Scientist: This site on MraZ, a transcriptional regulator from Nocardioides sp., mixes exposed nonpolar side chains with acidic and polar ones. How does a binder cover the greasy surface while accommodating groups that prefer water?

The target is: MNFLGTYTPKLDEKGRLFLPAKFRDRLAEGLVVTQGQENCLVVWPTDVFMEEARRAQATPMTVRGARDYARVLFAGADEGALDKQGRINIAAPLREYAALDREVVVIGVMDRIEIWDPVRWREYSAGAQAKFAELDEQPAHTSG

The starting design, an 83-residue minibinder, is: NMGKEALAAGYLVFAGSYKRHGGDPEDIRELRRRAREILKDPDKIRLFQRIFSDPEKEDRFFRLAREHGFKRALEIMEEEEAQ

Co-folded model of the target and the binder:
Amino acid sequence: MNFLGTYTPKLDEKGRLFLPAKFRDRLAEGLVVTQGQENCLVVWPTDVFMEEARRAQATPMTVRGARDYARVLFAGADEGALDKQGRINIAAPLREYAALDREVVVIGVMDRIEIWDPVRWREYSAGAQAKFAELDEQPAHTSG
Amino acid sequence: NMGKEALAAGYLVFAGSYKRHGGDPEDIRELRRRAREILKDPDKIRLFQRIFSDPEKEDRFFRLAREHGFKRALEIMEEEEAQ
């Protein structure tokens, strides 16, 4: 049950976008959209969202970082479903959080989907590619 | 479509954990209020509260969800709690 690949669908004027056809069966039971830590959005299958909520609560709420994470995860969380055409609707507050306009980048990240502003994605990807190249220069420390 | 149920359950998982660990009562009330606003189904809210207030039921629910999916796990727990 893996989401993989990078796609560049378009967001319509009502805040809807088509997800890749191969992602749709995995979301048939429902989905949750949350804020992501890199100012992207995360689309969760319901079971994966529940596991993330369970995992996140394991850190004591007296820890400030844990409270901040819970607030980010739940503050703008919105439930959803694919419509009959395979579109998701992204509420305006979430579109504002991720700076989404007509052009978006959708990526599969194994058990979840991320939706990015293209400029933010390019900047993030450039940094990640640079760090990956650095790991290749230090193979003894990165085996595993 | 189980999105509303999953989001409400997420709020109630946190509320249960917060209550067990001495969390701020106002935060617990807010999480429960959000769950009710999203789902608007008192019977399912009560079910989630029973499940997530009992660590053994919570563990069983997540095992069922991993094996059978969220919807089927909820149906099984609903039948068991009705007895």
């Amino acid at each position: 049950m893996n989401f993989l690949g990078t796609y560049t669908p378009k967001l319509d004027e009502k805040g809807r976008l088509f997800l890749p056809a191969k992602f749709r069966d995995r979301l048939a039971e429902g989905l949750v959209v949350t804020q992501g830590q890199e100012n992207c959005l995360v689309v969760w299958p319901t079971d994966v969202f529940m596991e993330e909520a369970r995992r996140a609560q394991a850190t004591p709420m007296t820890v400030r970082g844990a409270r901040d994470y819970a607030r980010v995860l739940f503050a703008g969380a919105d439930e959803g479903a694919l419509d009959k055409q395979g579109r998701i609707n992204i509420a305006a507050p979430l579109r504002e959080y991720a700076a989404l306009d007509r052009e978006v980048v959708v990526i599969g990240v194994m058990d979840r989907i991320e939706i990015w502003d293209p400029v933010r994605w390019r900047e993030y990807s450039a940094g990640a590619q640079a760090k990956f190249a650095e790991l290749d220069e230090q193979p003894a420390h990165t085996s595993g | 479509n189980m999105g509303k149920e999953a989001l409400a359950a997420g709020y109630l998982v946190f509320a249960g954990s917060y209550k067990r660990h001495g969390g701020d009562p106002e935060d617990i009330r807010e999480l429960r209020r959000r769950a009710r606003e999203i789902l608007k189904d008192p019977d399912k809210i009560r079910l989630f509260q029973r499940i997530f207030s009992d660590p053994e039921k919570e563990d069983r629910f997540f095992r069922l969800a991993r094996e059978h999916g969220f919807k089927r796990a909820l149906e099984i727990m609903e039948e068991e709690e009705a007895q």

Colleague: It lays its first helix across target residues including Val32, Phe49, Met50 and Phe74, while its fourth and fifth helices reach charged neighbours. All structures and binding effects here are computed, not measured. Each round starts from the running best, and swaps carry forward only when I say so.

Scientist: Binder Asn1 rests against target Ala81, and binder Ile38 grazes target Glu79. Does Asn1→Asp + Ile38→Val do anything to binding at all?

Colleague: Not really, it's predicted to be neutral. Asp1 only brushes the target, Val38 stays marginal, and binder Lys4 gains a salt bridge to target Glu79 without evident net benefit.

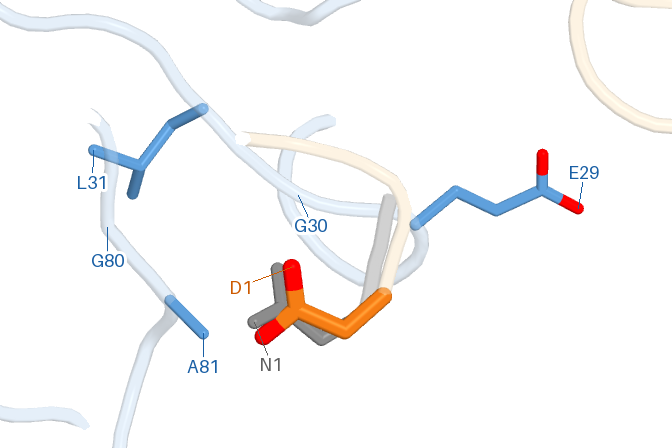
Asn1→Asp near target Glu29, Gly30 and Ala81, with the old side chain gray, the new one orange and target residues blue. Dashes in these pictures mark polar contacts in a single prediction; the description keeps to bonds found in a majority of the models.

Scientist: Binder Gly3, in the first helix, skims target Glu29 through Val32, Thr46, Glu79 and Gly80. Does the Gly3→Lys variant bind less or more avidly than the running best?

Colleague: Less avidly, by prediction. No reliable pose emerges, but such close surroundings probably leave little room for lysine.

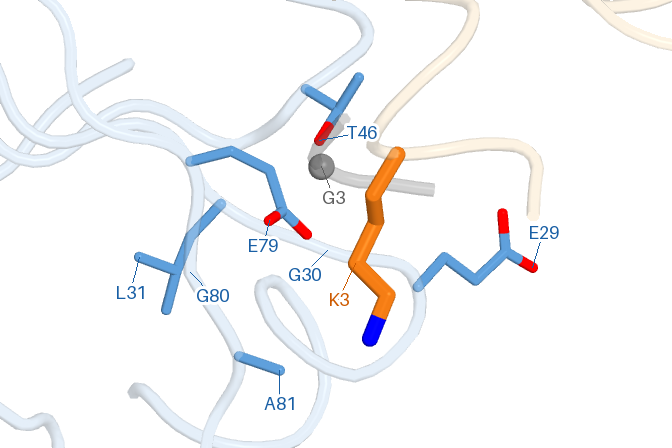
Gly3→Lys among target Glu29, Gly30, Thr46 and Glu79.

Scientist: Binder Lys4 lies against target Glu79, and binder Tyr18 against target Met61. Is binding lower or higher after Lys4→Leu + Tyr18→Phe?

Colleague: Lower in the prediction, with the binder's placement uncertain. Losing a positive charge beside an acid could hurt, but so could losing the hydroxyl.

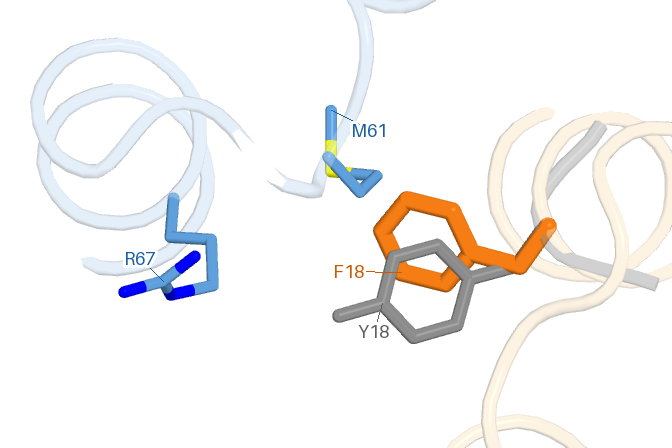
Tyr18→Phe near target Met61 and Arg67, with the variant laid onto the earlier design's pose.

Scientist: Binder Phe14 nestles among target Ala53, Ala56, Gln57, Met61, Ala70 and Phe74. What's the verdict on Phe14→Met?

Colleague: Unfavourable, with weaker predicted binding and no dependable pose. In this background, a flexible chain may not replace the ring's broad contact.

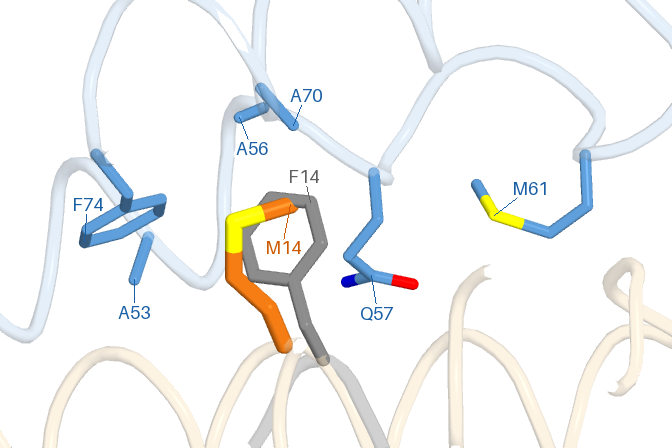
Phe14→Met among target Ala56, Gln57, Met61 and Phe74.

Scientist: Binder Phe70, in the fifth helix, covers target Met50, and its backbone hydrogen-bonds to target Glu29. I need a binder at least as good as the running best. Does Phe70→Arg clear that bar?

Colleague: No, it's predicted to fall short. The pose is unresolved, though a charged group is probably a poor cover for methionine.

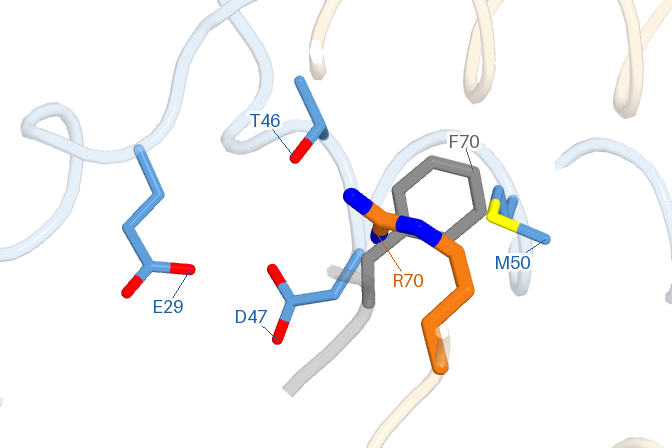
Phe70→Arg near target Glu29, Asp47 and Met50.

Scientist: Back at binder Asn1, beside target Ala81, does Asn1→Met affect binding?

Colleague: Yes, it's expected to weaken it. There is no trustworthy pose to explain why.

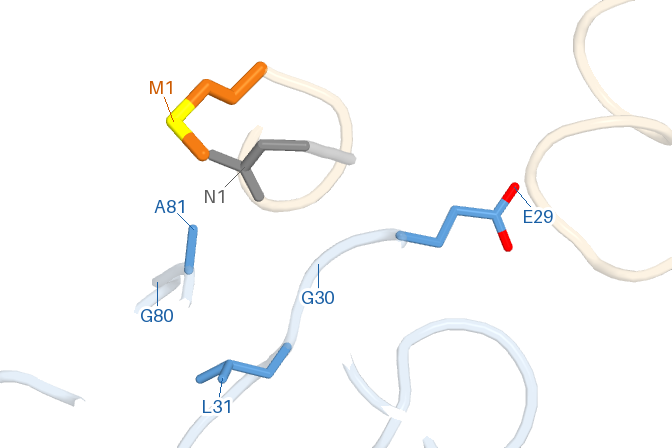
Asn1→Met near target Glu29 and Ala81, with the variant laid onto the earlier design's pose.

Scientist: Binder Ser17 touches and hydrogen-bonds to target Gln57. Does the Ser17→Gln variant bind less or more avidly?

Colleague: Less avidly, as modelled. Its placement is uncertain, but glutamine may be too long for the spacing that serine fits.

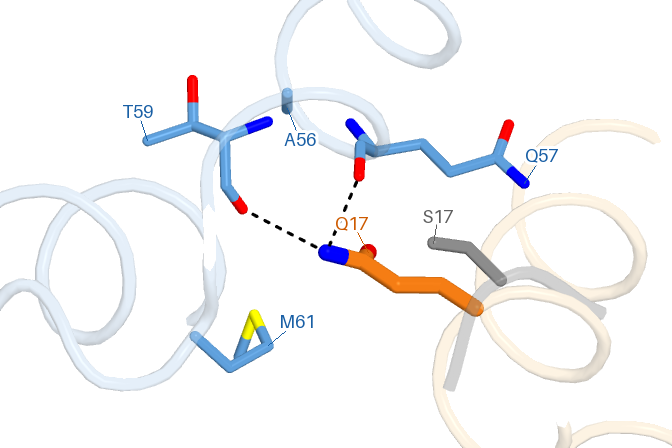
Ser17→Gln near target Gln57, Thr59 and Met61.

Scientist: Binder Tyr11 leans on target Phe74 and hydrogen-bonds to its backbone, while binder Tyr18 meets target Met61. Is binding lower or higher after Tyr11→Ile + Tyr18→Ile?

Colleague: Neither; predicted binding is essentially the same. Ile11 has no lasting contact, and Ile18 meets target Ala66. Binder Val13 shifts to target Ala53 and Arg54, and binder Phe14 reaches target Tyr69, so repacking may offset the losses.

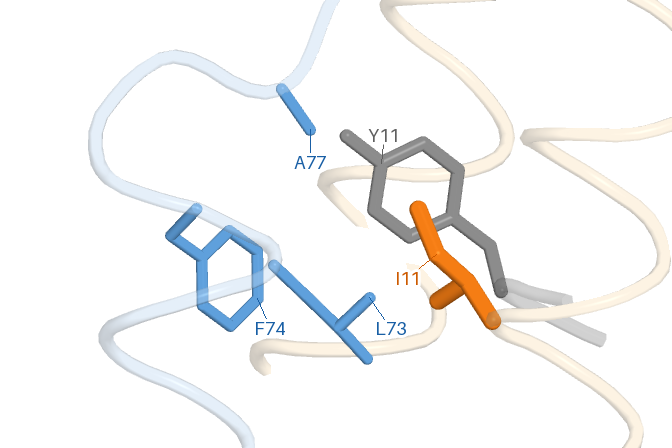
Tyr11→Ile near target Leu73, Phe74 and Ala77.

Scientist: Binder Phe14 occupies the patch around target Ala56 and Phe74, and binder Glu58, in the fourth helix, hydrogen-bonds to target Gln57. What's the verdict on Phe14→Met + Glu58→Asn?

Colleague: Favourable: predicted binding improves greatly, and both swaps carry forward. Met14 contacts target Ala56, Gln57 and Phe74, while Asn58 only grazes Gln57. Binder Ser17 loses its hydrogen bond, and binder Asp59 its salt bridge to target Arg54, so the contacts don't explain the gain. Since Met14 alone fares worse, Asn58 appears to matter alongside it, but Asn58 alone is untested.

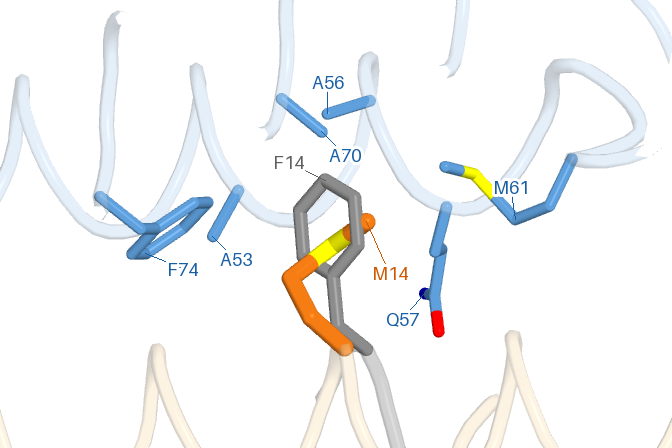
Phe14→Met among target Ala53, Ala56, Gln57 and Phe74.

Scientist: Binder Leu31, in the second helix, has no consistent target contact. Does Leu31→Phe at least match the running best?

Colleague: Yes, and it's predicted to surpass it, so Phe31 stays. The ring brushes target Phe74, binder His21 gains contact with target Met61, and binder Arg66 loses its salt bridge to target Glu51. The larger side chain may fill space behind the interface.

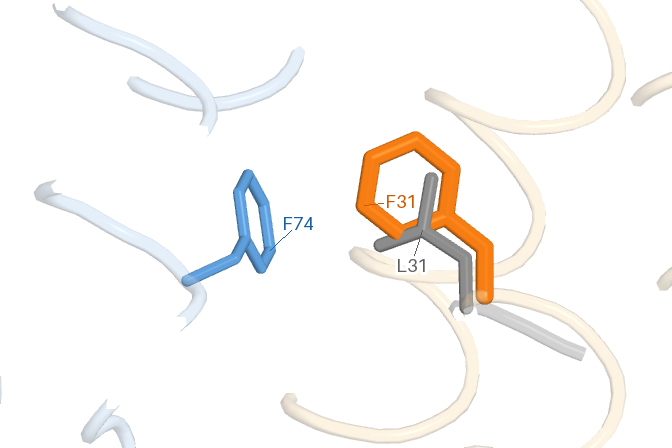
Binder Leu31→Phe near target Phe74.

Scientist: Binder Tyr11 still meets target Phe74 through packing and a hydrogen bond. Does Tyr11→Arg do anything to binding?

Colleague: Yes, it greatly weakens predicted binding, leaving no reliable pose. Isoleucine is tolerated in the earlier pair, so charge beside a nonpolar patch may matter more than the missing hydroxyl.

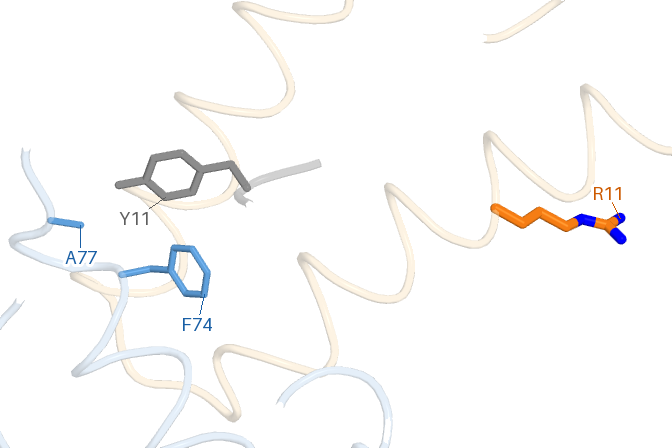
Tyr11→Arg near target Phe74 and Ala77, with the variant laid onto the earlier design's pose.

Scientist: Binder Ala6 sits against target Thr46, and binder Phe61 grazes target Met50. Does Ala6→Leu + Phe61→Leu bind less or more avidly?

Colleague: Far less avidly, by prediction, and without a settled pose. Leu6 may crowd the interface, or losing Phe61 may loosen the binder's packing; the pair can't separate these.

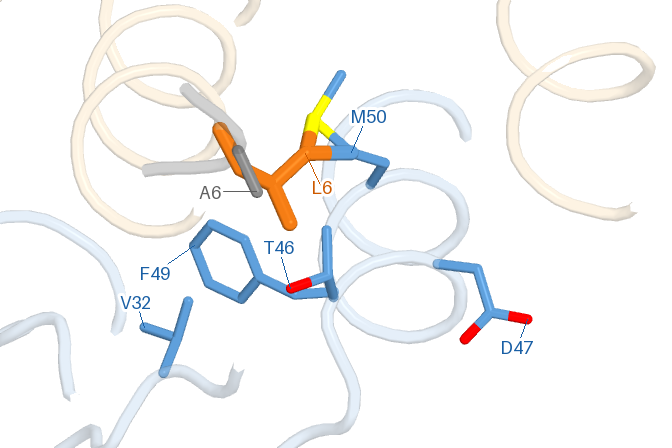
Ala6→Leu near target Val32, Thr46, Phe49 and Met50.

Scientist: Binder Lys4 still adjoins target Glu79. Is binding lower or higher after Lys4→Asn?

Colleague: Much lower, as computed. Asn4 keeps that contact, while binder His21 loses target Met61. Touching the acid seems insufficient without lysine's charge or reach.

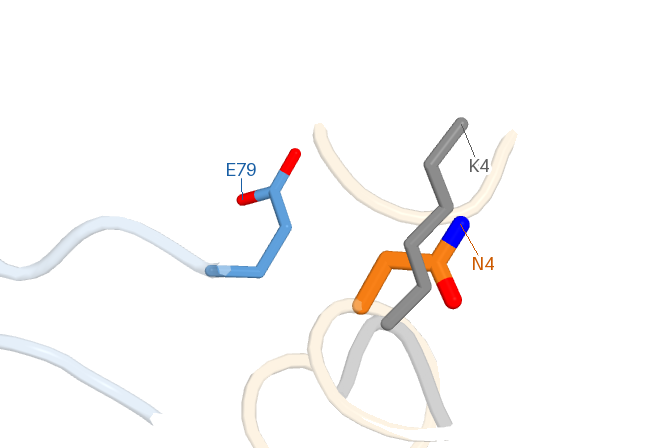
Lys4→Asn beside target Glu79.

Scientist: Binder Met14 now rests on target Ala56 and Phe74. What's the verdict on Met14→Val?

Colleague: Unfavourable, with much weaker predicted binding. Val14 keeps only Phe74, although binder Arg66 regains its bridge to target Glu51. Valine probably reaches too little of the patch, and its branching near the backbone suits helices less well.

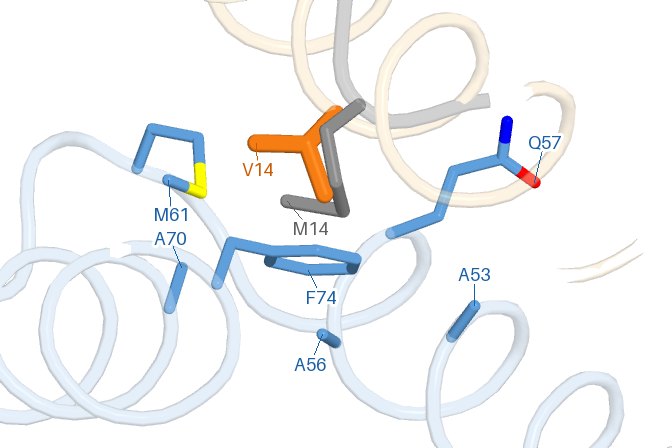
Met14→Val among target Ala56, Gln57 and Phe74.

Scientist: Binder Lys4 meets target Glu79. Binder Phe70 covers target Met50, its backbone now bonding to target Asp47. Is Lys4→Met + Phe70→Tyr at least as good as the running best?

Colleague: No, it falls far short in the prediction. Met4 still touches Glu79, and Tyr70 contacts Asp47 and Met50 while hydrogen-bonding to target Glu51. Binder Met2 loses its backbone bond to target Glu29. Losing lysine's charge would fit the other position 4 variants, but Tyr70 may contribute.

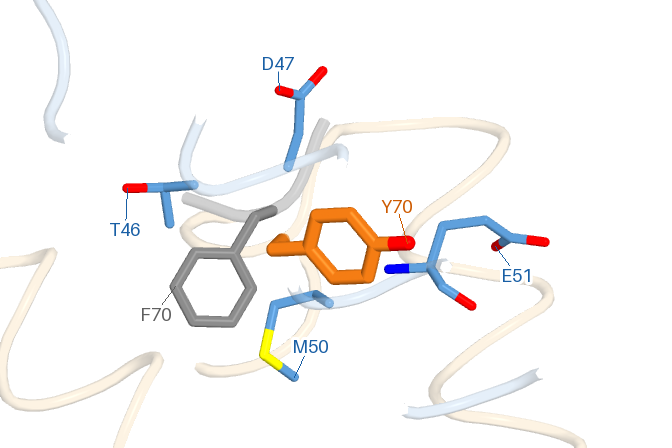
Phe70→Tyr near target Asp47, Met50 and Glu51.

Scientist: Binder Arg34, in the second helix, hydrogen-bonds to the backbone of target Phe74. Does Arg34→Ile change binding at all?

Colleague: Yes, it's predicted to weaken it sharply. Ile34 makes no lasting contact, presumably because it is short and its side chain cannot donate a hydrogen bond. Binder Arg66 again bridges to target Glu51, without rescuing the design.

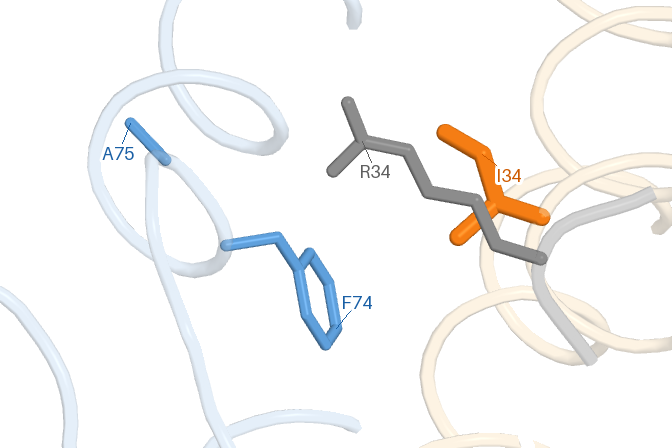
Arg34→Ile near target Phe74 and Ala75.

Scientist: Binder Met14 touches target Ala56 and Phe74, and binder Arg34 holds the latter's backbone. Does Met14→Ile + Arg34→Glu bind less or more avidly?

Colleague: Far less avidly, as modelled. Ile14 meets target Ala70 instead, Glu34 finds no steady partner, and binder Met2, Ser17 and His21 lose interactions. Either swap could be responsible: isoleucine branches like valine, and glutamate cannot donate to a backbone carbonyl.

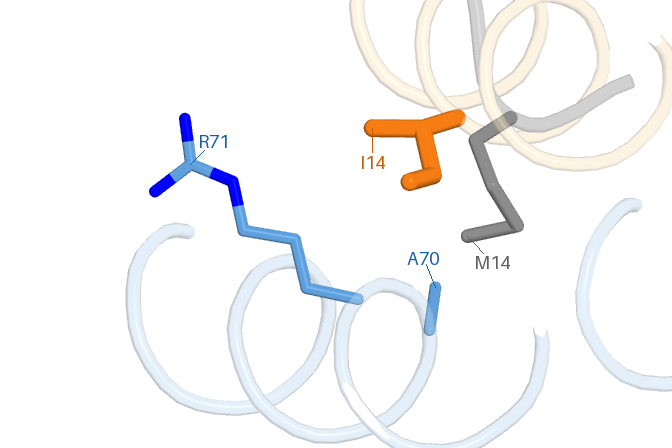
Met14→Ile near target Ala70 and Arg71, with the old binder laid onto the new pose.

Scientist: Binder Ala65, in the fourth helix, has no regular target contact. Is binding lower or higher after Ala65→Asn?

Colleague: Higher, by prediction, and the swap is kept. Asn65 lies against target Asp47 and hydrogen-bonds to its backbone. Binder Phe70 gains packing with target Thr46 and Asp47, and binder Asn1 with target Ala81, though binder His21 loses target Met61. The amide probably secures an edge that alanine cannot reach.

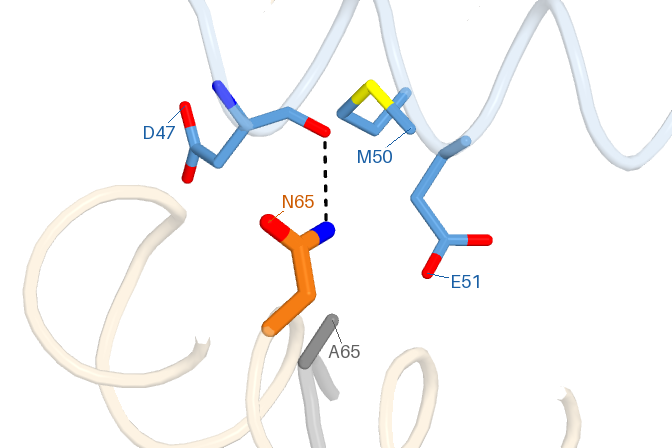
Ala65→Asn near target Asp47, Met50 and Glu51.

Scientist: Which design is best overall?

Colleague: The one carrying Phe14→Met + Leu31→Phe + Glu58→Asn + Ala65→Asn. It is predicted to bind far better than the start, with a confidently modelled interface.

Its sequence is: NMGKEALAAGYLVMAGSYKRHGGDPEDIREFRRRAREILKDPDKIRLFQRIFSDPEKNDRFFRLNREHGFKRALEIMEEEEAQ

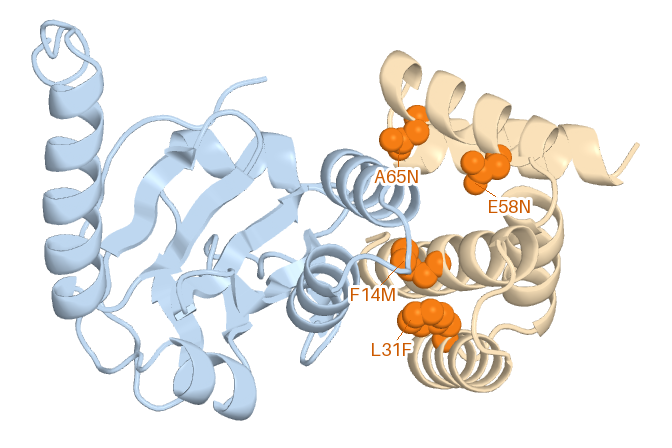
The whole final complex, with the target pale blue, the binder pale orange and side chains that differ from the start as orange spheres.

Scientist: So what does this target want from a binder?

Colleague: The predictions favour a largely nonpolar face on the first helix. Binder Leu7 lies against target Val32 and Phe49, and binder Tyr11 and Met14 against target Phe74. At position 14, methionine beats valine, but improves on the original phenylalanine design only in company with Asn58. Binder Ala9, Phe61, Phe62 and Phe70 surround target Met50, and binder Phe31 adds bulk near target Phe74.

Around that face, they favour binder Lys4 beside target Glu79, and hydrogen bonds from binder Arg34 and Asn65 to the target backbone at Phe74 and Asp47 respectively. They argue against arginine at binder positions 11 and 70, longer side chains at 3, 17 and possibly 6, methionine at 1, and giving up Lys4 or Arg34. An extra salt bridge or hydrogen bond is no guarantee of better predicted binding.